# Sequence changes in a minibinder against a WXG100 family protein

The target was a WXG100 family type VII secretion target from Lactobacillales.

Target sequence: MSKIEINGSELTSAIETATSMQKAIKDSLSKADKLQAKLKDCKWRGEAKQSFVAYFDLIHQYHQDFEKALNKQKKALKFLDEAIPDFDSLPAPTKVRNL

Starting minibinder sequence: MITIEEFKERKKKLKKIAKAILFLKSIGNEKEAEKELEKFIRKSSEIFEDIIDVADEIIEKDELTKEDREALGLFLDMNQDSYEKVGPVISKNN

The predicted pose of the binder on its target:
Amino acid sequence: MSKIEINGSELTSAIETATSMQKAIKDSLSKADKLQAKLKDCKWRGEAKQSFVAYFDLIHQYHQDFEKALNKQKKALKFLDEAIPDFDSLPAPTKVRNL
Amino acid sequence: MITIEEFKERKKKLKKIAKAILFLKSIGNEKEAEKELEKFIRKSSEIFEDIIDVADEIIEKDELTKEDREALGLFLDMNQDSYEKVGPVISKNN
């Protein structure tokens, strides 16, 4: 007998992918924060530094926005994943494994 | 450390991904646009990390070479146009 299932493994894989990408972005943002601090307290001066700092700050902002978007996506996926087991455990639901 | 040539190749790929996102959105293919957006996020994060690693090594030097300053200059051309085209798409997902 064949089963029709909700793709729980695809949901789990999506959560793992989002988590891995979010960690990579958070790690790079942590490094970026440290570099920004070094740029404030370093001996490098002049127009080239000012230009680099301006563009670095802009790209840093885009990546902060990326992290926020991934975090929201991951939270939504985790909420759905947690809700599915709760529905399966409810007494007298009409829902079955096949949903 | 990433080479200058490798960095240029990654910038070209990022630009192509940004164009693909805009095209797919324009024809209403939201599912494929989302896949390309995830690719853009991954690839742009890799480039951002490369910039951080190169800059962190360079600015700790007692003396910057011409090659060091040229590498930093390449980072100033960071596909800003691509980020500006994709940024509104990312913000809408928030």
């Amino acid at each position: 007998m064949s089963k029709i299932e909700i793709n729980g493994s695809e949901l789990t894989s999506a959560i793992e992918t989002a988590t891995s990408m979010q960690k990579a972005i958070k790690d790079s943002l942590s490094k970026a924060d440290k570099l920004q601090a070094k740029l404030k307290d370093c001996k490098w001066r002049g127009e080239a530094k000012q230009s680099f700092v301006a563009y670095f700050d802009l790209i840093h902002q885009y990546h902060q926005d990326f992290e926020k978007a991934l975090n929201k996506q991951k939270k939504a996926l985790k909420f759905l994943d947690e809700a599915i087991p709760d529905f399966d455990s409810l007494p007298a639901p009409t829902k079955v494994r096949n949903l | 450390m990433i080479t200058i040539e490798e960095f240029k190749e990654r910038k070209k790929k990022l630009k192509k991904i940004a164009k693909a996102i805009l095209f797919l959105k324009s024809i209403g293919n939201e599912k494929e646009a989302e896949k390309e957006l995830e690719k853009f996020i991954r690839k742009s994060s890799e480039i951002f990390e490369d910039i951080i690693d190169v800059a962190d090594e360079i600015i700790e030097k007692d003396e910057l070479t011409k090659e060091d300053r040229e590498a930093l200059g390449l980072f100033l051309d960071m596909n800003q146009d691509s980020y500006e085209k994709v940024g509104p798409v990312i913000s809408k997902n928030n």

All structures and binding changes described here were predicted computationally, not observed in experiments.

## 1. Glu38 to Lys and Leu76 to Met

Changing binder Glu38 to Lys and Leu76 to Met strengthened the modelled interaction, and this variant became the parent. In helix 2, Glu38 had only grazed target Met21, whereas the lysine packed against it and hydrogen-bonded to target Gln73. In helix 3, the methionine kept the leucine's contacts with target Ser51, Phe52 and Tyr55. Lysine's longer reach may have helped, but neither change was tested alone.

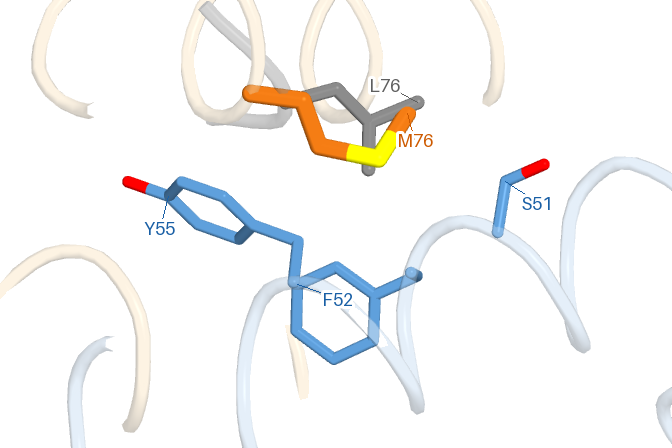
Binder Leu76 to Met beside target Ser51, Phe52 and Tyr55, with the old side chain gray, the new one orange and target residues blue. These views use one predicted model apiece and draw its polar contacts as dashes; some don't hold up in repeat predictions, and the text doesn't count them.

## 2. Tyr83 to Met

With binder Tyr83 changed to Met, the modelled interaction weakened, and the parent was kept. From helix 3, the tyrosine had packed against target Ile59, Tyr62, His63 and Phe66 and hydrogen-bonded to that histidine. Methionine reached only Tyr62 and Phe66. Although binder Ser44 gained hydrogen bonding to target His63, this largely aromatic patch appeared to prefer a ring with a polar tip.

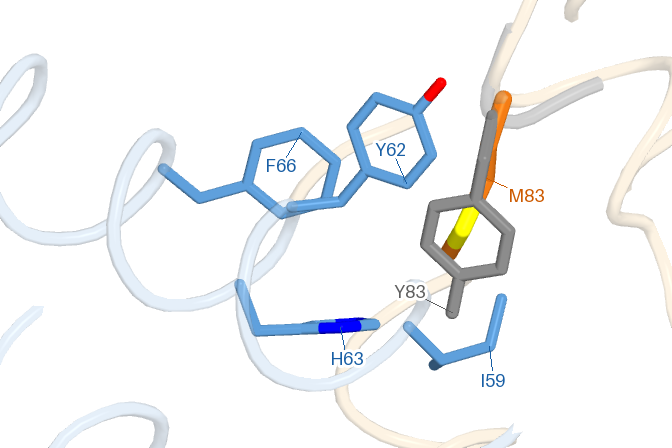
Binder Tyr83 to Met, with target Ile59, Tyr62, His63 and Phe66.

## 3. Ile59 to Glu and Glu60 to Ala

Binder Ile59 to Glu, combined with Glu60 to Ala, made the modelled interaction far weaker and was discarded. Late in helix 2, the isoleucine had rested against target Lys38, Cys42 and Trp44, while Glu60 had no persistent contact. The variant could not be placed reliably on the target. A charge in a largely nonpolar site was a plausible cause, though not an isolated one.

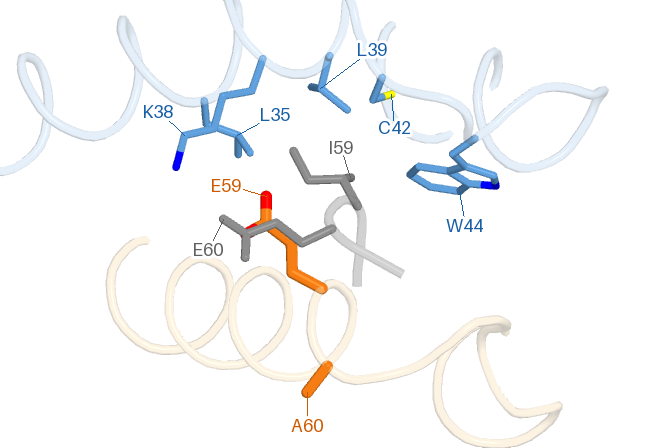
Binder Ile59 to Glu and Glu60 to Ala, overlaid on the parent's pose near target Leu35, Lys38, Leu39, Cys42 and Trp44.

## 4. Ala55 to Ser and Val86 to Phe

This variant paired binder Ala55 to Ser with Val86 to Phe, and its modelled interaction was much weaker. Ala55 in helix 2 had sat against target Leu35 and Phe52, whereas Val86 in helix 3 lacked a stable partner. No dependable binding arrangement emerged. Either a hydroxyl in a hydrophobic spot or the added bulk of phenylalanine could have been responsible, and neither change was kept.

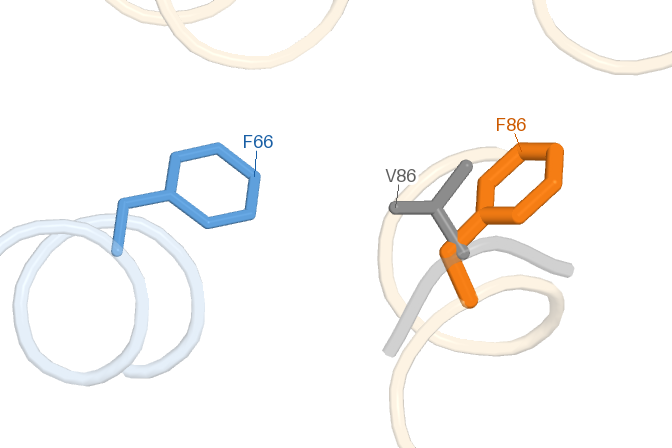
Binder Val86 to Phe, overlaid on the parent's pose near target Phe66.

## 5. Ala55 to Glu and Asp62 to Asn

Changing binder Ala55 to Glu and Asp62 to Asn greatly weakened the modelled interaction, so the parent stood. The variant's position on the target was uncertain. Glutamate was probably too large and polar for the alanine's place against target Leu35 and Phe52. However, the other change removed the charge with which Asp62, in a binder loop, had formed a salt bridge to target Lys43.

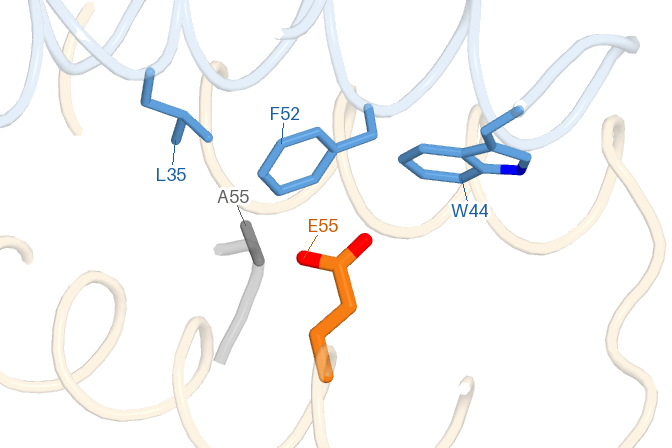
Binder Ala55 to Glu, superimposed on the parent's pose with target Leu35, Trp44 and Phe52.

## 6. Tyr83 to Glu and Asn94 to Ala

When binder Tyr83 became Glu and Asn94 became Ala, the modelled interaction grew far weaker, and both changes were dropped. Glutamate held none of the tyrosine's contacts with target Ile59, Tyr62, His63 and Phe66. The terminal Asn94 had merely brushed target Lys72, and alanine made no lasting contact. Loss of the ring was the likelier cause, consistent with variant 2.

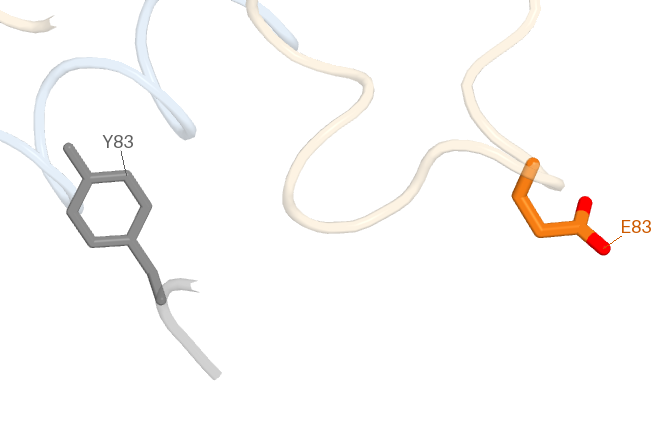
Binder Tyr83 to Glu, with the parent overlaid on the new pose and no target residue near enough to draw.

## 7. Ser44 to Glu

On its own, binder Ser44 to Glu left the modelled interaction much weaker and was not retained. The helix 2 serine had lightly touched target His63 and Phe66. Glutamate hydrogen-bonded to the histidine, but binder Ile51 lost its packing with target Phe56, and binder Phe75 its backbone hydrogen bond to target Tyr55. The larger side chain may have disturbed the fit of the helices.

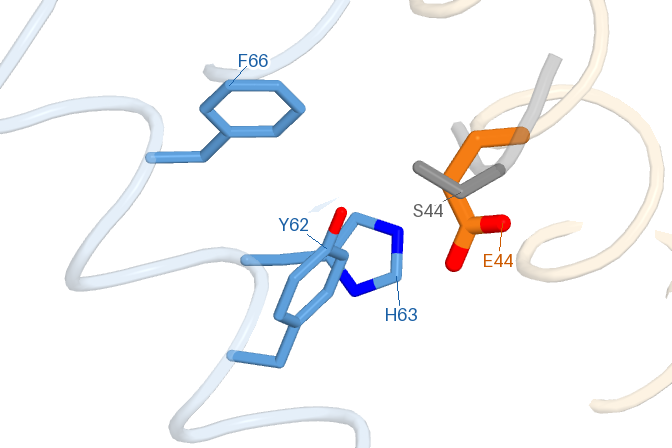
Binder Ser44 to Glu beside target Tyr62, His63 and Phe66.

## 8. Ser44 to Asn and Ile59 to Ala

Together, binder Ser44 to Asn and Ile59 to Ala weakened the modelled interaction sharply, and the parent remained. No reliable complex was predicted. Asparagine may have crowded target His63 and Phe66, while alanine lacked much of the side chain that had met target Lys38, Cys42 and Trp44. The effects could not be separated.

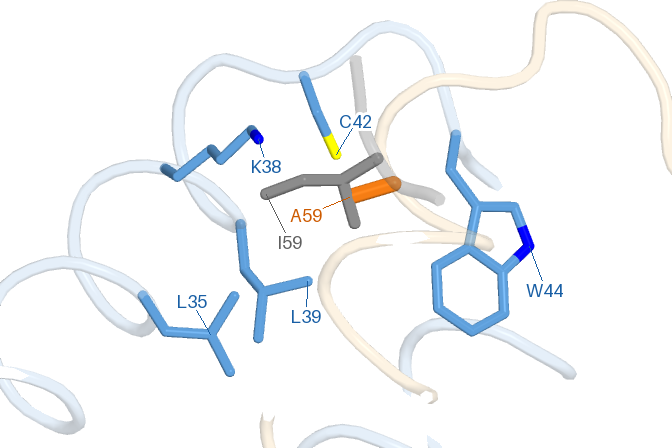
Binder Ile59 to Ala, with target Leu35, Lys38, Leu39, Cys42 and Trp44.

## 9. Glu60 to Gln

After binder Glu60 was changed to Gln, the modelled interaction was essentially unchanged, and the parent was retained. The helix 2 glutamate had no consistent partner in the parent, and glutamine only skimmed target Lys38. The charge here therefore seemed dispensable.

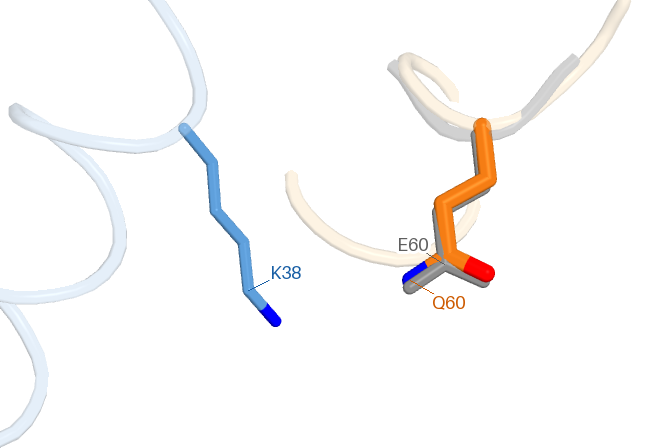
Binder Glu60 to Gln near target Lys38.

## 10. Ser44 to Gln

Binder Ser44 to Gln produced a far weaker modelled interaction and was set aside. The variant had no trustworthy placement from which to read contacts. Because glutamine is neutral, charge alone could not explain the results at this position. More likely, the space beside target His63 and Phe66 suited only a small residue.

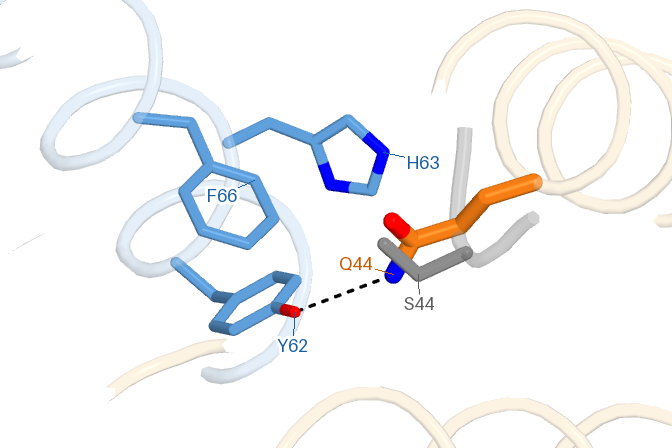
Binder Ser44 to Gln, with target Tyr62, His63 and Phe66.

## 11. Asn79 to Tyr

With binder Asn79 changed to Tyr, the modelled interaction became stronger, giving a new parent. The helix 3 asparagine had hydrogen-bonded to target Tyr55. Tyrosine instead lay against target Ile59, Tyr62, His63 and Phe66, hydrogen-bonding to the histidine's side chain and backbone. Covering this patch with a polar-tipped ring apparently outweighed losses elsewhere, including the contact of binder Leu72 with target Trp44.

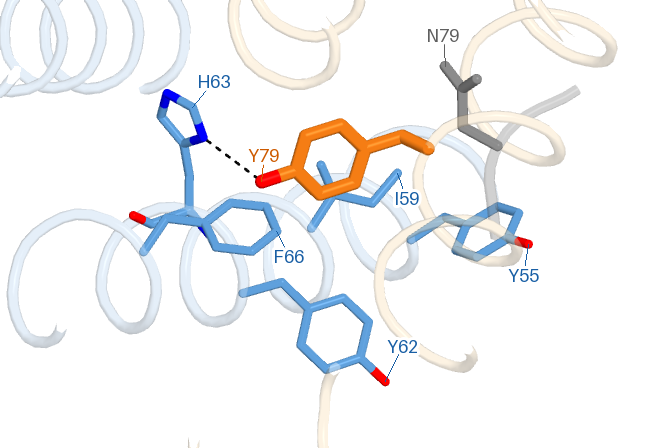
Binder Asn79 to Tyr among target Tyr55, Ile59, Tyr62, His63 and Phe66.

## 12. Ser91 to Lys

Changing binder Ser91 to Lys made no appreciable difference to the modelled interaction and was not carried forward. Late in helix 3, the serine had made no regular target contact. Lysine just reached target Asp65, probably too marginally for their opposite charges to matter.

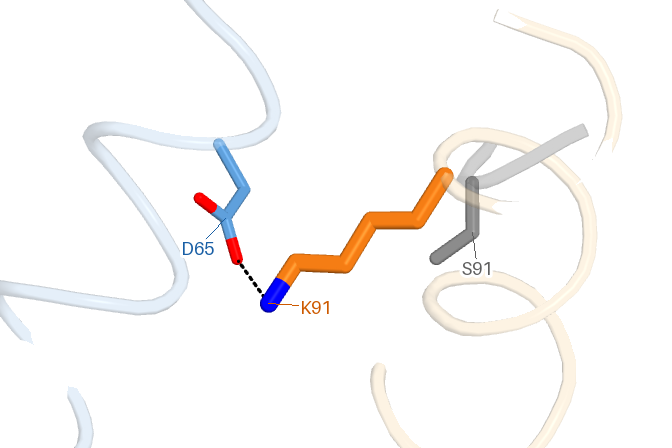
Binder Ser91 to Lys near target Asp65.

## 13. Leu37 to Gln and Asp62 to Gly

The variant carrying binder Leu37 to Gln and Asp62 to Gly had a stronger modelled interaction and replaced the parent. Direct contacts did not explain this. Position 37 in helix 2 had no steady partner before or after, and the loop glycine scarcely touched target Lys43, against which the aspartate had packed. Elsewhere, some contacts were lost, while binder Ser45 and Met76 gained hydrogen bonds to target His63 and Tyr55, respectively. A more flexible loop may have let the helices resettle, but neither change was isolated.

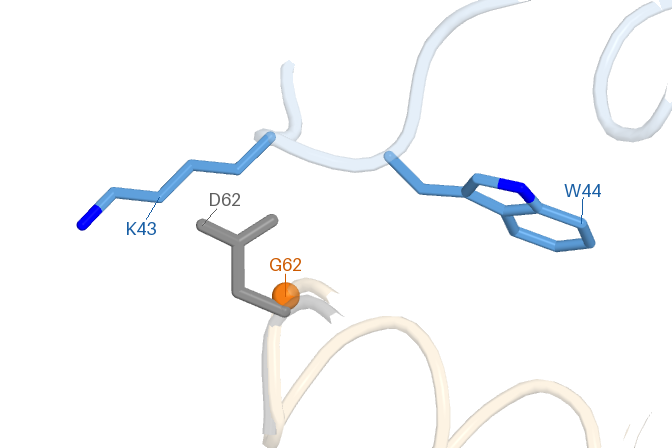
Binder Asp62 to Gly beside target Lys43 and Trp44.

## 14. Phe48 to Leu and Ile90 to Phe

Combining binder Phe48 to Leu with Ile90 to Phe weakened the modelled interaction, and neither was adopted. Phe48 in helix 2 had spanned target Ser28, Leu29, Ala32, Phe56, Ile59, His60 and His63, of which the smaller leucine retained Ser28, Phe56 and His63. In helix 3, the new phenylalanine kept the isoleucine's contact with target Phe66 and added Ala69. Poorer filling around binder position 48 was possible, but either change could have caused the loss.

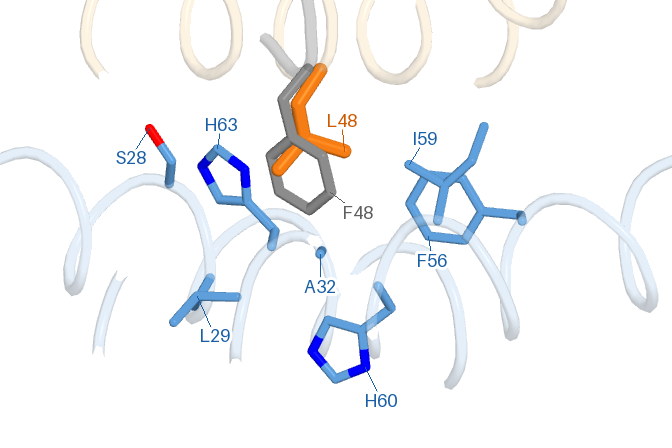
Binder Phe48 to Leu among target Ser28, Leu29, Ala32, Phe56, Ile59, His60 and His63.

## 15. Ile90 to Phe

Made alone, binder Ile90 to Phe also gave a weaker modelled interaction, leaving the parent in place. The ring again met target Phe66 and Ala69, but binder Ile51 lost contact with target Ile59, and binder Met76 lost its backbone hydrogen bond to target Tyr55. The extra bulk may have shifted the binder. This change could thus have accounted for variant 14, leaving the cost of Phe48 to Leu unresolved.

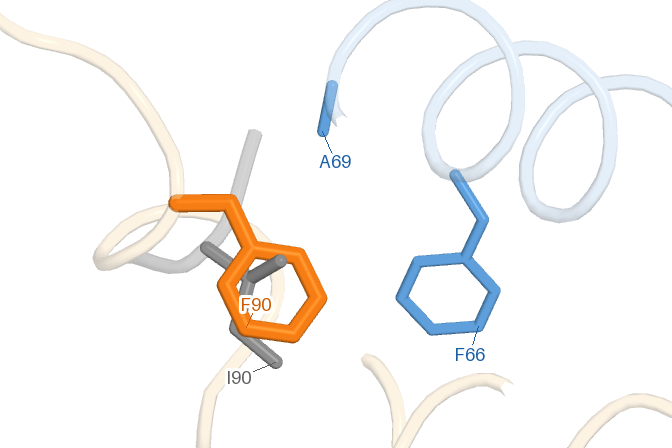
Binder Ile90 to Phe, with target Phe66 and Ala69.

## 16. Glu34 to Lys and Lys43 to Leu

With binder Glu34 changed to Lys and Lys43 to Leu, both in helix 2, the modelled interaction held roughly level, and the parent was kept. Glu34 had hydrogen-bonded to target Gln73. The new lysine packed against that residue while binder Gln37 supplied a hydrogen bond, perhaps an even trade. Binder position 43 made no sustained contact in either form.

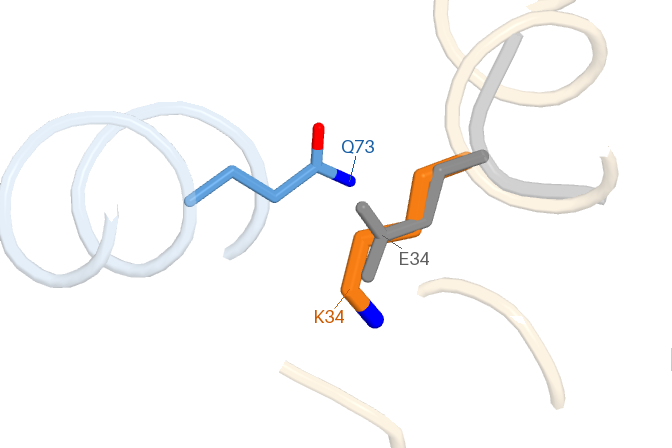
Binder Glu34 to Lys beside target Gln73.

## Final design and target preferences

Variant 13 was the best overall, with a far stronger modelled interaction than the starting binder. It carried Leu37 to Gln, Glu38 to Lys, Asp62 to Gly, Leu76 to Met and Asn79 to Tyr.

Final sequence: MITIEEFKERKKKLKKIAKAILFLKSIGNEKEAEKEQKKFIRKSSEIFEDIIDVADEIIEKGELTKEDREALGLFMDMYQDSYEKVGPVISKNN

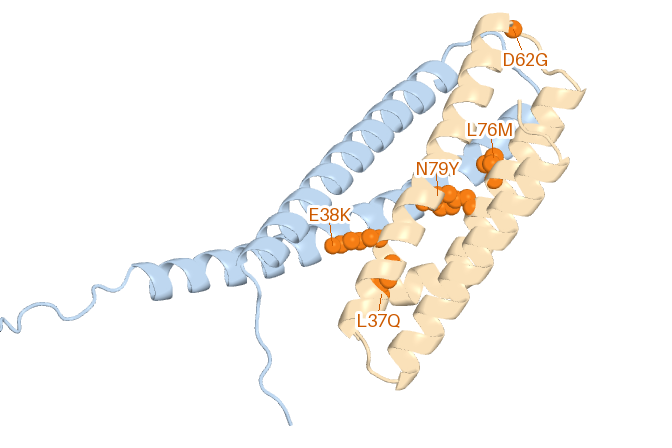
The final complex, with the target pale blue, the binder pale orange and side chains differing from the start as orange spheres.

The predictions favored a hydrophobic face on binder helices 2 and 3. Binder Ile41, Phe48, Ile51, Ile52 and Met76 covered a surface including target Met21, Ala32, Phe52 and Phe56, while binder Glu49 and Asp56 formed salt bridges with target Lys31 and Lys38. These roles rested mainly on modelled contacts. Single changes gave firmer support for tyrosines at binder positions 79 and 83, against the target's Tyr62, His63 and Phe66 patch, and for a small serine at binder position 44.

Paired changes suggested, less certainly, a small nonpolar residue at binder position 55 and a larger hydrophobic one at 59. Binder positions 34, 43, 60 and 91 appeared tolerant. The predictions argued against enlarging binder Ser44 or Ile90, removing the ring of Tyr83 and, more tentatively, placing polar or charged side chains at positions 55 and 59.